# Designing a minibinder against an Actinomycetota response regulatory domain

The binder covers a largely nonpolar helical face of its target, a response regulatory domain-containing protein from Actinomycetota. An arginine-rich loop borders this face, and neighboring strands add a hydrophobic patch. The binder is a helical miniprotein of 67 residues.

Target sequence: MRILLVADHPGDARVVENALVSEGHTVTTCNDRHGGPCRGIADLDECPLESAVDVAVIARSVNDRRGIGEMGAVCAARHRVGVVEIDPAEPGSRSIYDLTDEADQQIFQEYVNAVTEMLQPVLGDDPFEVSVTRRERDVQVWVKLGFSCSPIVVSSVADRARAGVRHYDRFAQVIDVSVVQPASC

Starting binder sequence: SSAFRLTEQDMEDMFESAVETGAAEPMLRWLLREHPDSARAALARAETDLDALREVFLQFLEEVAGD

Structure prediction before any mutation:
């Protein structure tokens, strides 16, 4: 996986990075060479979030307070990248794949919620279901209507669903909406 | 509710860490670059330089990872 790693302490970052690299992952960081919050500002480097990132990892000991060195995780959340925590005392205690899947489930539910909020005023009590998938910055939305409607209404539903995604994720590149209606009779 | 979230205490701790490590000014420049409308709105309400920075930073964290 392509992992963005951040930490308040360079030692914590090093321990977790070593574990993730040994498992075959690609690791980048927002931390500058002195452990500061953003190398894009400090070192004039390209921001890692300009490229595709599968998950952001915070390397932090249990019960440590949060510090500014974790700011890259906030940036990742702004890009709707999943954020997970790994304790450097036990860096292999949880599967990174399981942690990522858990974080992604919550993000996908937030996409669904954003689309649903945009559709509710137009559809009222009429039944519909929303599902969302994403690959990198390309978002696919399925809106399943429990009723048949005109092509004008279908187009309006697609436009509003697209707006819902854009509202939640300003960094989405392609937003593709499919509106599915029940078969006639 | 299992999405990444910051408590009010987390946001305070991150700001305090930024001040203690000398990262507060770089963070303000980052906020003005990435969230100019929110940063400007918060600065318009601020009464002191440190209060302005605190309000902008906490508002940004709340918008991104609060609720």
């Amino acid at each position: 996986m392509r992992i963005l790693l951040v930490a308040d302490h360079p030692g914590d970052a090093r321990v977790v990075e070593n574990a993730l690299v040994s498992e075959g992952h690609t690791v980048t960081t927002c931390n500058d060479r002195h452990g500061g919050p953003c190398r894009g500002i400090a070192d004039l480097d390209e921001c890692p979030l300009e490229s595709a990132v599968d998950v952001a990892v915070i390397a932090r000991s249990v019960n440590d307070r949060r510090g500014i060195g974790e700011m890259g995780a906030v940036c990742a959340a702004r890009h709707r990248v999943g954020v997970v925590e790994i304790d450097p005392a036990e860096p292999g205690s949880r599967s990174i794949y399981d942690l990522t899947d858990e974080a992604d489930q919550q993000i996908f539910q937030e996409y669904v919620n954003a689309v649903t909020e945009m559709l509710q005023p137009v559809l009222g009590d009429d039944p519909f279901e929303v599902s969302v998938t994403r690959r990198e910055r390309d978002v696919q939305v399925w809106v399943k209507l429990g009723f048949s409607c005109s092509p004008i209404v279908v187009s309006s539903v697609a436009d509003r669903a697209r707006a819902g995604v854009r509202h939640y994720d300003r960094f989405a590149q392609v937003i593709d909406v499919s509106v599915v209606q029940p078969a006639s009779c | 509710s299992s999405a990444f979230r910051l408590t009010e205490q987390d946001m305070e701790d991150m700001f305090e860490s930024a001040v203690e490590t000398g990262a507060a000014e770089p963070m303000l420049r980052w906020l003005l670059r990435e969230h100019p409308d929110s940063a400007r709105a918060a600065l318009a309400r601020a009464e002191t330089d440190l209060d302005a920075l605190r309000e902008v930073f906490l508002q940004f964290l709340e918008e991104v990872a609060g609720d």

On the target, I68, M71, V74 and C75 run along the covered face, with R65 and R66 at one end and R78 at the other. The binder meets them with its N-terminal loop and helices 1, 2 and 4.

All structures and effects on binding described here come from computation, and none has been measured in the laboratory. Each candidate carries substitutions in the binder and is compared with the parent, the best design so far, which at first is the starting sequence.

## The helical face and its flanking arginines

The first candidate combines E34I and F57K. In the parent, E34 in helix 2 forms a salt bridge with the target's R78, and F57 in helix 4 packs against the target's I68 and M71. Together, the substitutions are predicted to diminish binding sharply. I34 still reaches R78, through packing and a backbone hydrogen bond, but K57 finds no stable partner on the target. Losing a charge pair and placing a charge beside nonpolar residues could both be costly, and this candidate cannot separate them. Neither substitution is kept.

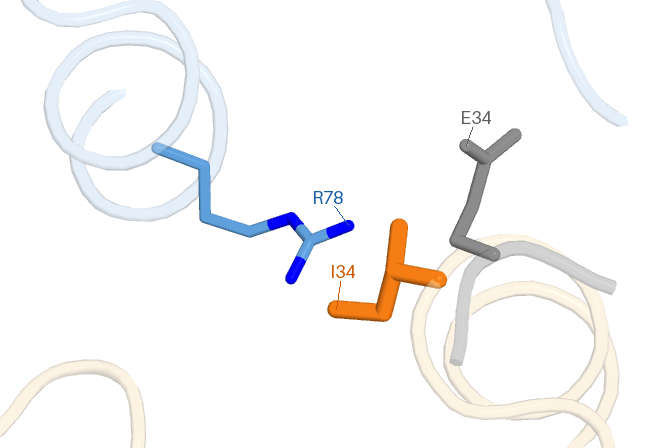
E34I beside the target's R78, with the old side chain in gray, the new one in orange and target residues in blue. In every panel, a dashed line is a polar contact in that particular model; the description keeps to bonds found in a majority of the models.

A18W replaces a small helix 1 side chain that rests on the target's I68. Predicted binding is essentially unchanged. The tryptophan also packs on I68, while the binder's A23 and M27 lose contact with it. The large ring may simply trade one set of contacts for another, and the parent keeps its alanine.

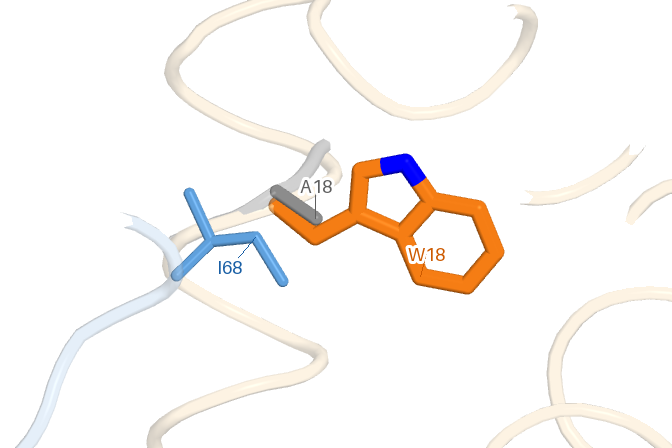
A18W and the target's I68.

The next candidate pairs D10T with F57Y. D10, in helix 1, packs against the target's R66 and forms a salt bridge with it, while F57 lies on the target's I68 and M71. This design is predicted to bind far more weakly, and it has no reliable modelled position on the target. Threonine cannot replace the aspartate's charge, and tyrosine brings a hydroxyl to a nonpolar contact. Either or both might be responsible, and both are dropped.

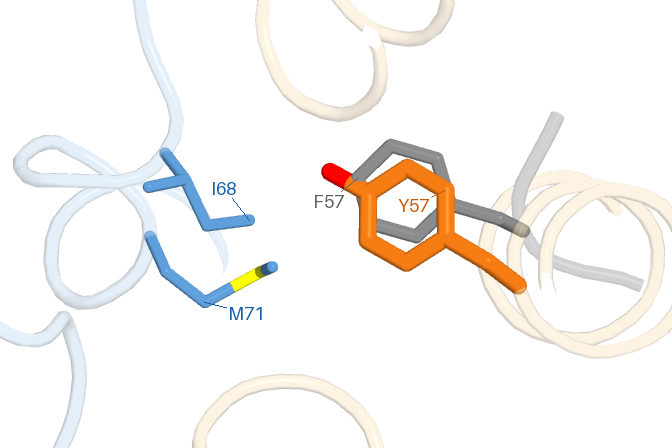
F57Y with the target's I68 and M71.

## The N-terminal loop and the strand patch

F4M alters the loop residue that sits among the target's I58, A73, V74 and V83. The substitution is predicted to diminish binding. Methionine retains A73, V74 and V83 but no longer packs on I58, and farther away the binder's M14 and F57 lose the target's M71. A rigid aromatic ring probably fills this patch better than a flexible chain does, so F4 stays.

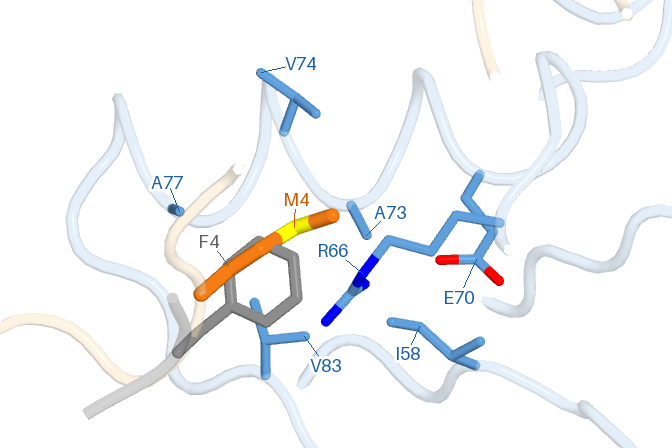
F4M among the target's I58, R66, E70, A73, V74, A77 and V83.

## Around the target's I68 and M71

F57L exchanges the ring that packs on the target's I68 and M71 for a smaller hydrocarbon side chain. Predicted binding stays about level. Leucine only grazes those residues, and the target's R78 switches its salt bridge from the binder's E34 to E63. Close aromatic packing thus appears dispensable at position 57, at least with a nonpolar replacement. The substitution is not adopted.

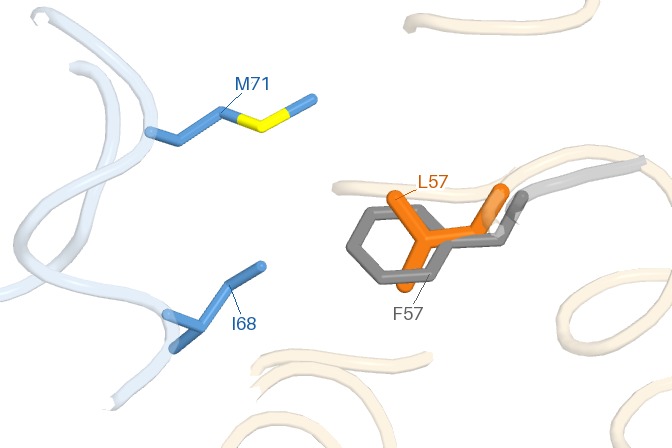
F57L next to the target's I68 and M71.

With A18P, proline takes the place of the alanine that touches the target's I68. Predicted binding is greatly reduced, and the candidate settles into no trustworthy arrangement with the target. Proline lacks the backbone amide hydrogen that helical bonding requires, so it probably distorts helix 1 next to the binder's S17, which hydrogen-bonds to the backbone of I68. Since tryptophan is tolerated here, backbone geometry is a likelier explanation than size. The parent is retained.

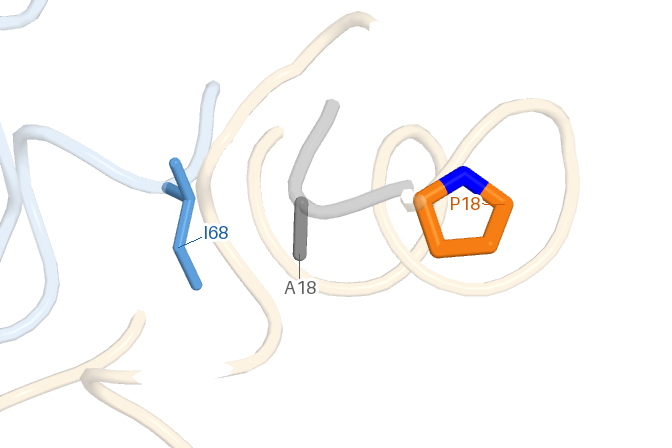
A18P near the target's I68, with the variant laid onto the earlier design's pose.

F57Q puts a neutral, polar side chain where phenylalanine meets the target's I68 and M71. This candidate is predicted to bind more weakly. Glutamine makes only glancing contact with them. The binder's E34 loses its salt bridge to the target's R78, while E63 pairs with both R78 and the target's R170. Leucine makes similarly sparse contact without a penalty, which suggests that polarity is the difficulty, whether at the interface or within the binder's own fold. That reading also fits the lysine and tyrosine candidates, although each carries a second substitution. F57 remains.

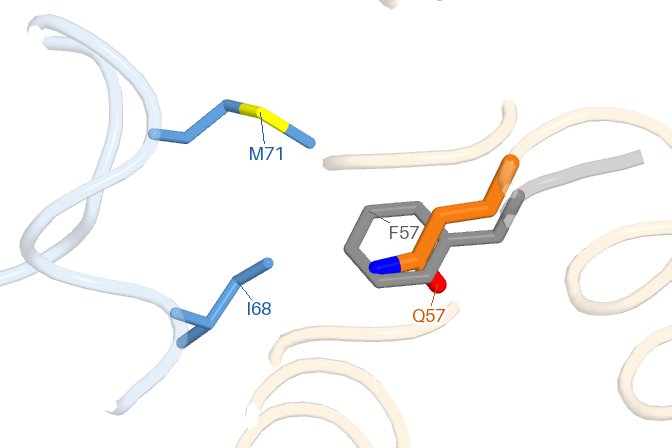
F57Q alongside the target's I68 and M71.

M14F changes a helix 1 residue that lies across the target's R66, G67 and M71. There is no appreciable change in predicted binding. The ring keeps those partners and extends to the target's I68, E70 and V74. Elsewhere the exchanges are mixed: the binder's T21 gains I68, for example, but A23 loses it, F57 loses M71, and the E34 salt bridge disappears. The gains and losses may cancel, so broader contact is not by itself evidence of a better design. Methionine is kept.

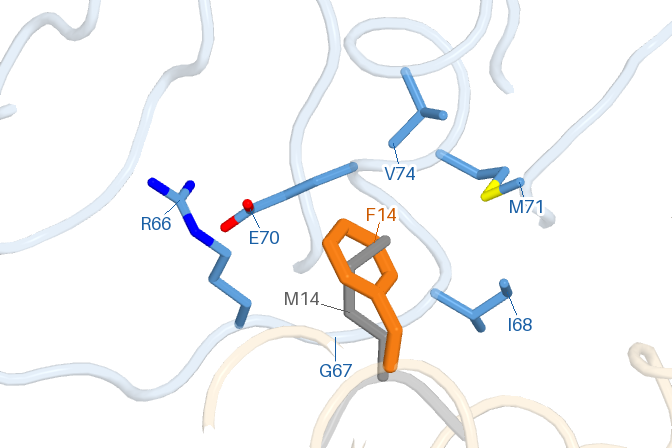
M14F with the target's R66, G67, I68, E70, M71 and V74.

## Helix 4 and the N-terminal loop near V74

S2L and V64R are tested together. S2, in the N-terminal loop, only brushes the target's Q106, whereas V64 in helix 4 packs against the target's V74, A77 and R78. Predicted binding is reduced. L2 stays peripheral, lightly touching the target's V83 and Q106. R64 keeps V74 and R78 but loses A77, and the binder's E34 no longer pairs with R78. A positive charge next to a target arginine is a plausible cause, though a contribution from S2L cannot be excluded. The parent takes neither.

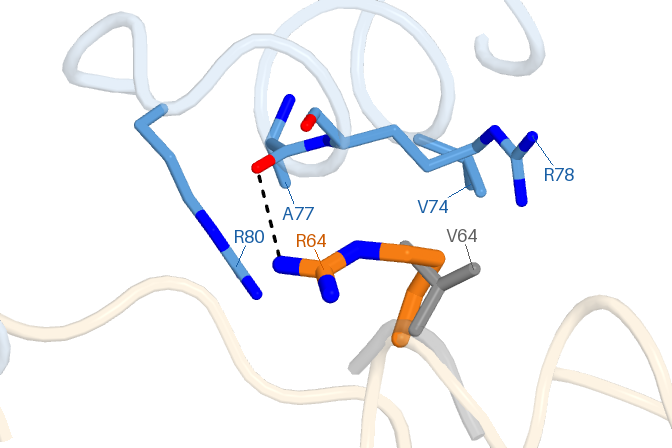
V64R near the target's V74, A77, R78 and R80.

L61R acts on the helix 4 leucine that covers the target's M71 and V74. It is predicted to diminish binding. The arginine makes no lasting contact with the target, and the binder's F4 also loses V74. The salt bridge with the target's R78 again moves from E34 to E63. This nonpolar surface offers little to compensate for burying a charge, which likely explains why arginine fails to take over the leucine's role. L61 is retained.

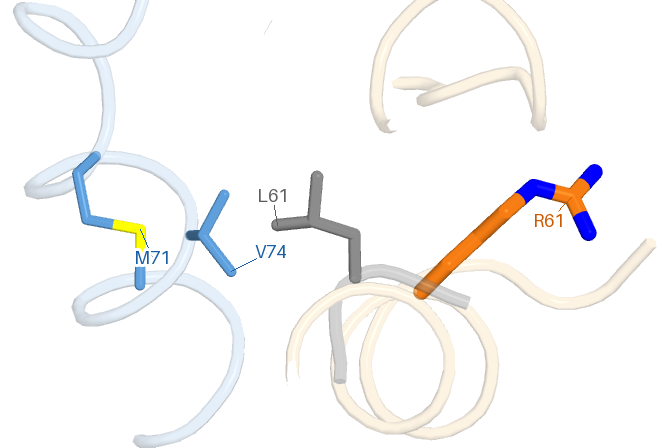
L61R with the target's M71 and V74.

In L6K, lysine replaces the loop leucine that packs against the target's R66. The candidate is predicted to bind much more weakly, and no dependable bound structure emerges. Leucine can lie along the hydrocarbon portion of an arginine, whereas lysine would bring like charges together and might disturb the salt bridge between R66 and the binder's D10. Without a reliable structure, this explanation is tentative. The substitution is discarded.

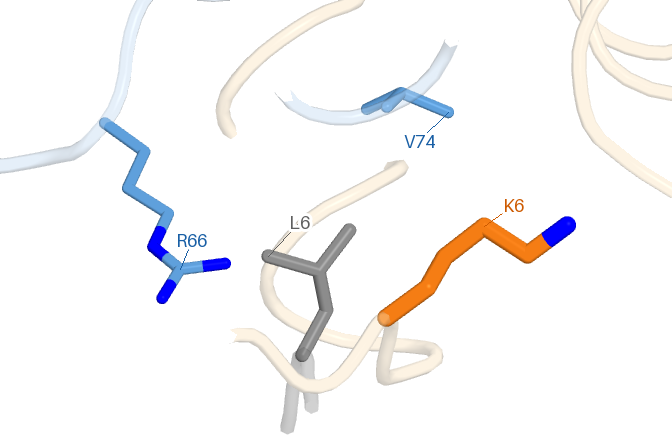
L6K near the target's R66 and V74.

Another candidate carries A18V and L61V. In the parent, A18 touches the target's I68, and L61 spans the target's M71 and V74. Predicted binding is probably reduced, though the result is uncertain. V18 stays on I68, but V61 reaches only M71. The binder's L6 shifts from the target's R66 to V74, and the E34 salt bridge is lost. The shorter side chain at position 61 may cover the face less well, but the two effects are not separated. The starting design remains the parent.

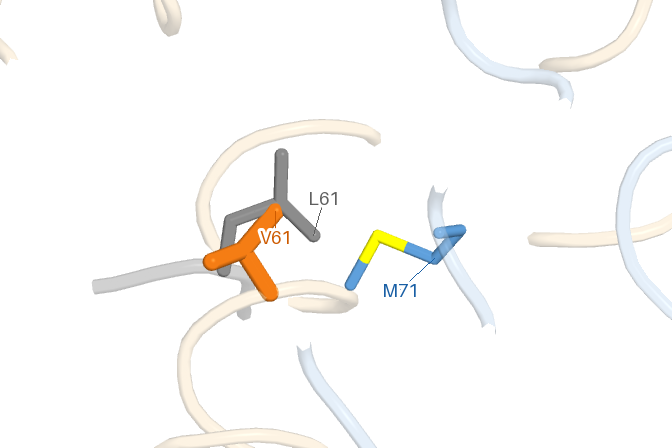
L61V beside the target's M71, with the old binder laid onto the new pose.

## The margins of the interface

A3P is combined with A18V. A3, in the N-terminal loop, makes only slight contact with the target's Q106 and E110, and A18 rests on the target's I68. The pair is predicted to boost binding. P3 packs on E110 and V18 on I68. The binder's T21 gains I68 as A23 and F57 lose it, and E34 adds packing to its salt bridge with the target's R78. Proline may stiffen the loop just ahead of F4, while valine may fit more snugly against I68. Neither is tested alone, so the credit belongs to the pair, and both pass into the new parent.

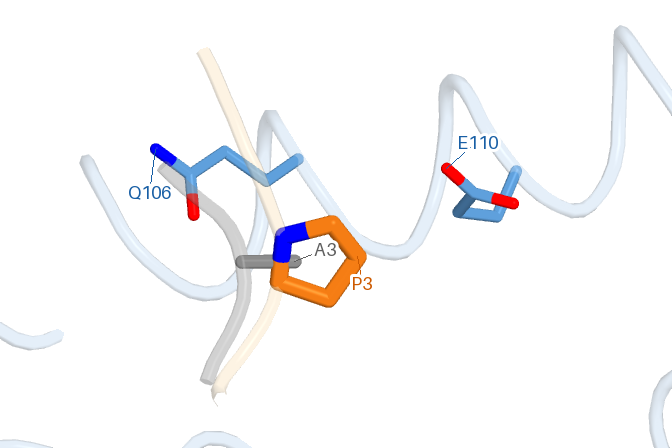
A3P with the target's Q106 and E110.

P26K, made on this parent, replaces a helix 2 proline that lightly touches the target's I41 and A42. Predicted binding is much the same. The lysine packs on A42 and the binder's W30 gains the target's L44, while A23 loses the target's P37. At this edge the charge can probably stay in water, which would explain why it is tolerated. P26K is not carried forward.

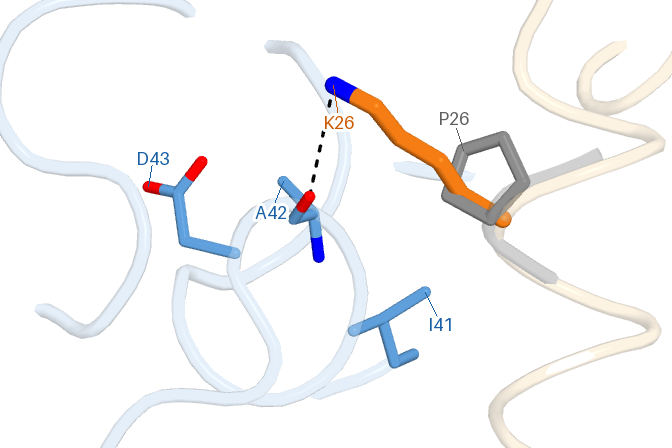
P26K near the target's I41, A42 and D43.

A65V enlarges a helix 4 alanine that has no consistent contact with the target. The resulting design is predicted to bind more tightly. The new valine packs on the target's V74, joining the binder's L61 and V64. It likely extends the hydrophobic cover of the face without crowding its neighbors. As the only substitution in this candidate, it can be credited with the gain, and it is kept.

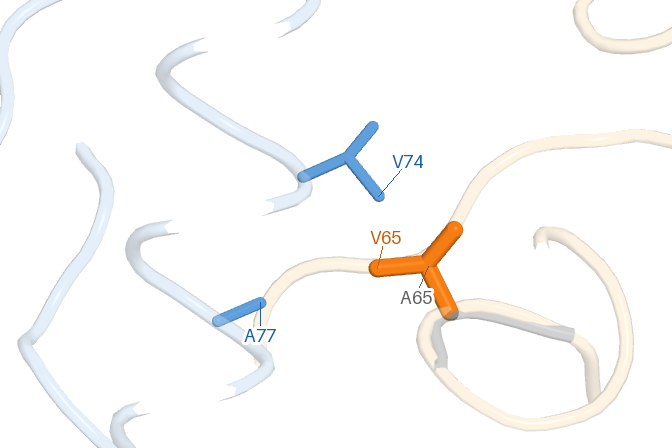
A65V with the target's V74 and A77.

## The resulting complex

The best design carries A3P, A18V and A65V. Its predicted binding is greatly improved over that of the starting design, and its interface is modelled with confidence.

Final binder sequence: SSPFRLTEQDMEDMFESVVETGAAEPMLRWLLREHPDSARAALARAETDLDALREVFLQFLEEVVGD

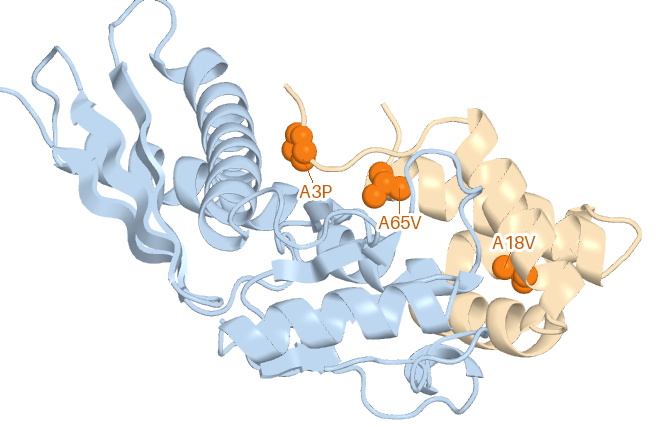
The whole final complex, with the target in pale blue, the binder in pale orange and the side chains that differ from the start as orange spheres.

## What the target wants from a binder

The predictions favor nonpolar cover over the target's I68, M71, V74 and C75, supplied by the binder's M14, M27, W30, F57, F60, L61, V64 and V65. Position 57 accepts phenylalanine or leucine, and position 14 accepts methionine or phenylalanine. Leucine is the best residue tried at 61, and valine improves on alanine at 65. In the binder's loop, phenylalanine at 4 suits the target's I58, A73 and V83, and leucine at 6 suits its R66. Proline at 3 and valine at 18 are favored as a pair.

Acidic residues meet the target's arginines: D10 pairs with R66, D13 and E16 with R65, and E34 with R78. None is tested alone, and the E34 bridge can disappear without a predicted penalty. The binder's S17 adds a hydrogen bond to the backbone of the target's I68.

The predictions argue against positive charge at binder positions 6 and 61, and less certainly at 64, against polar side chains at 57, and against proline at 18. Extra bulk at 14 or 18 brings no predicted gain when tested alone, whereas a modest nonpolar extension toward the target's V74 does.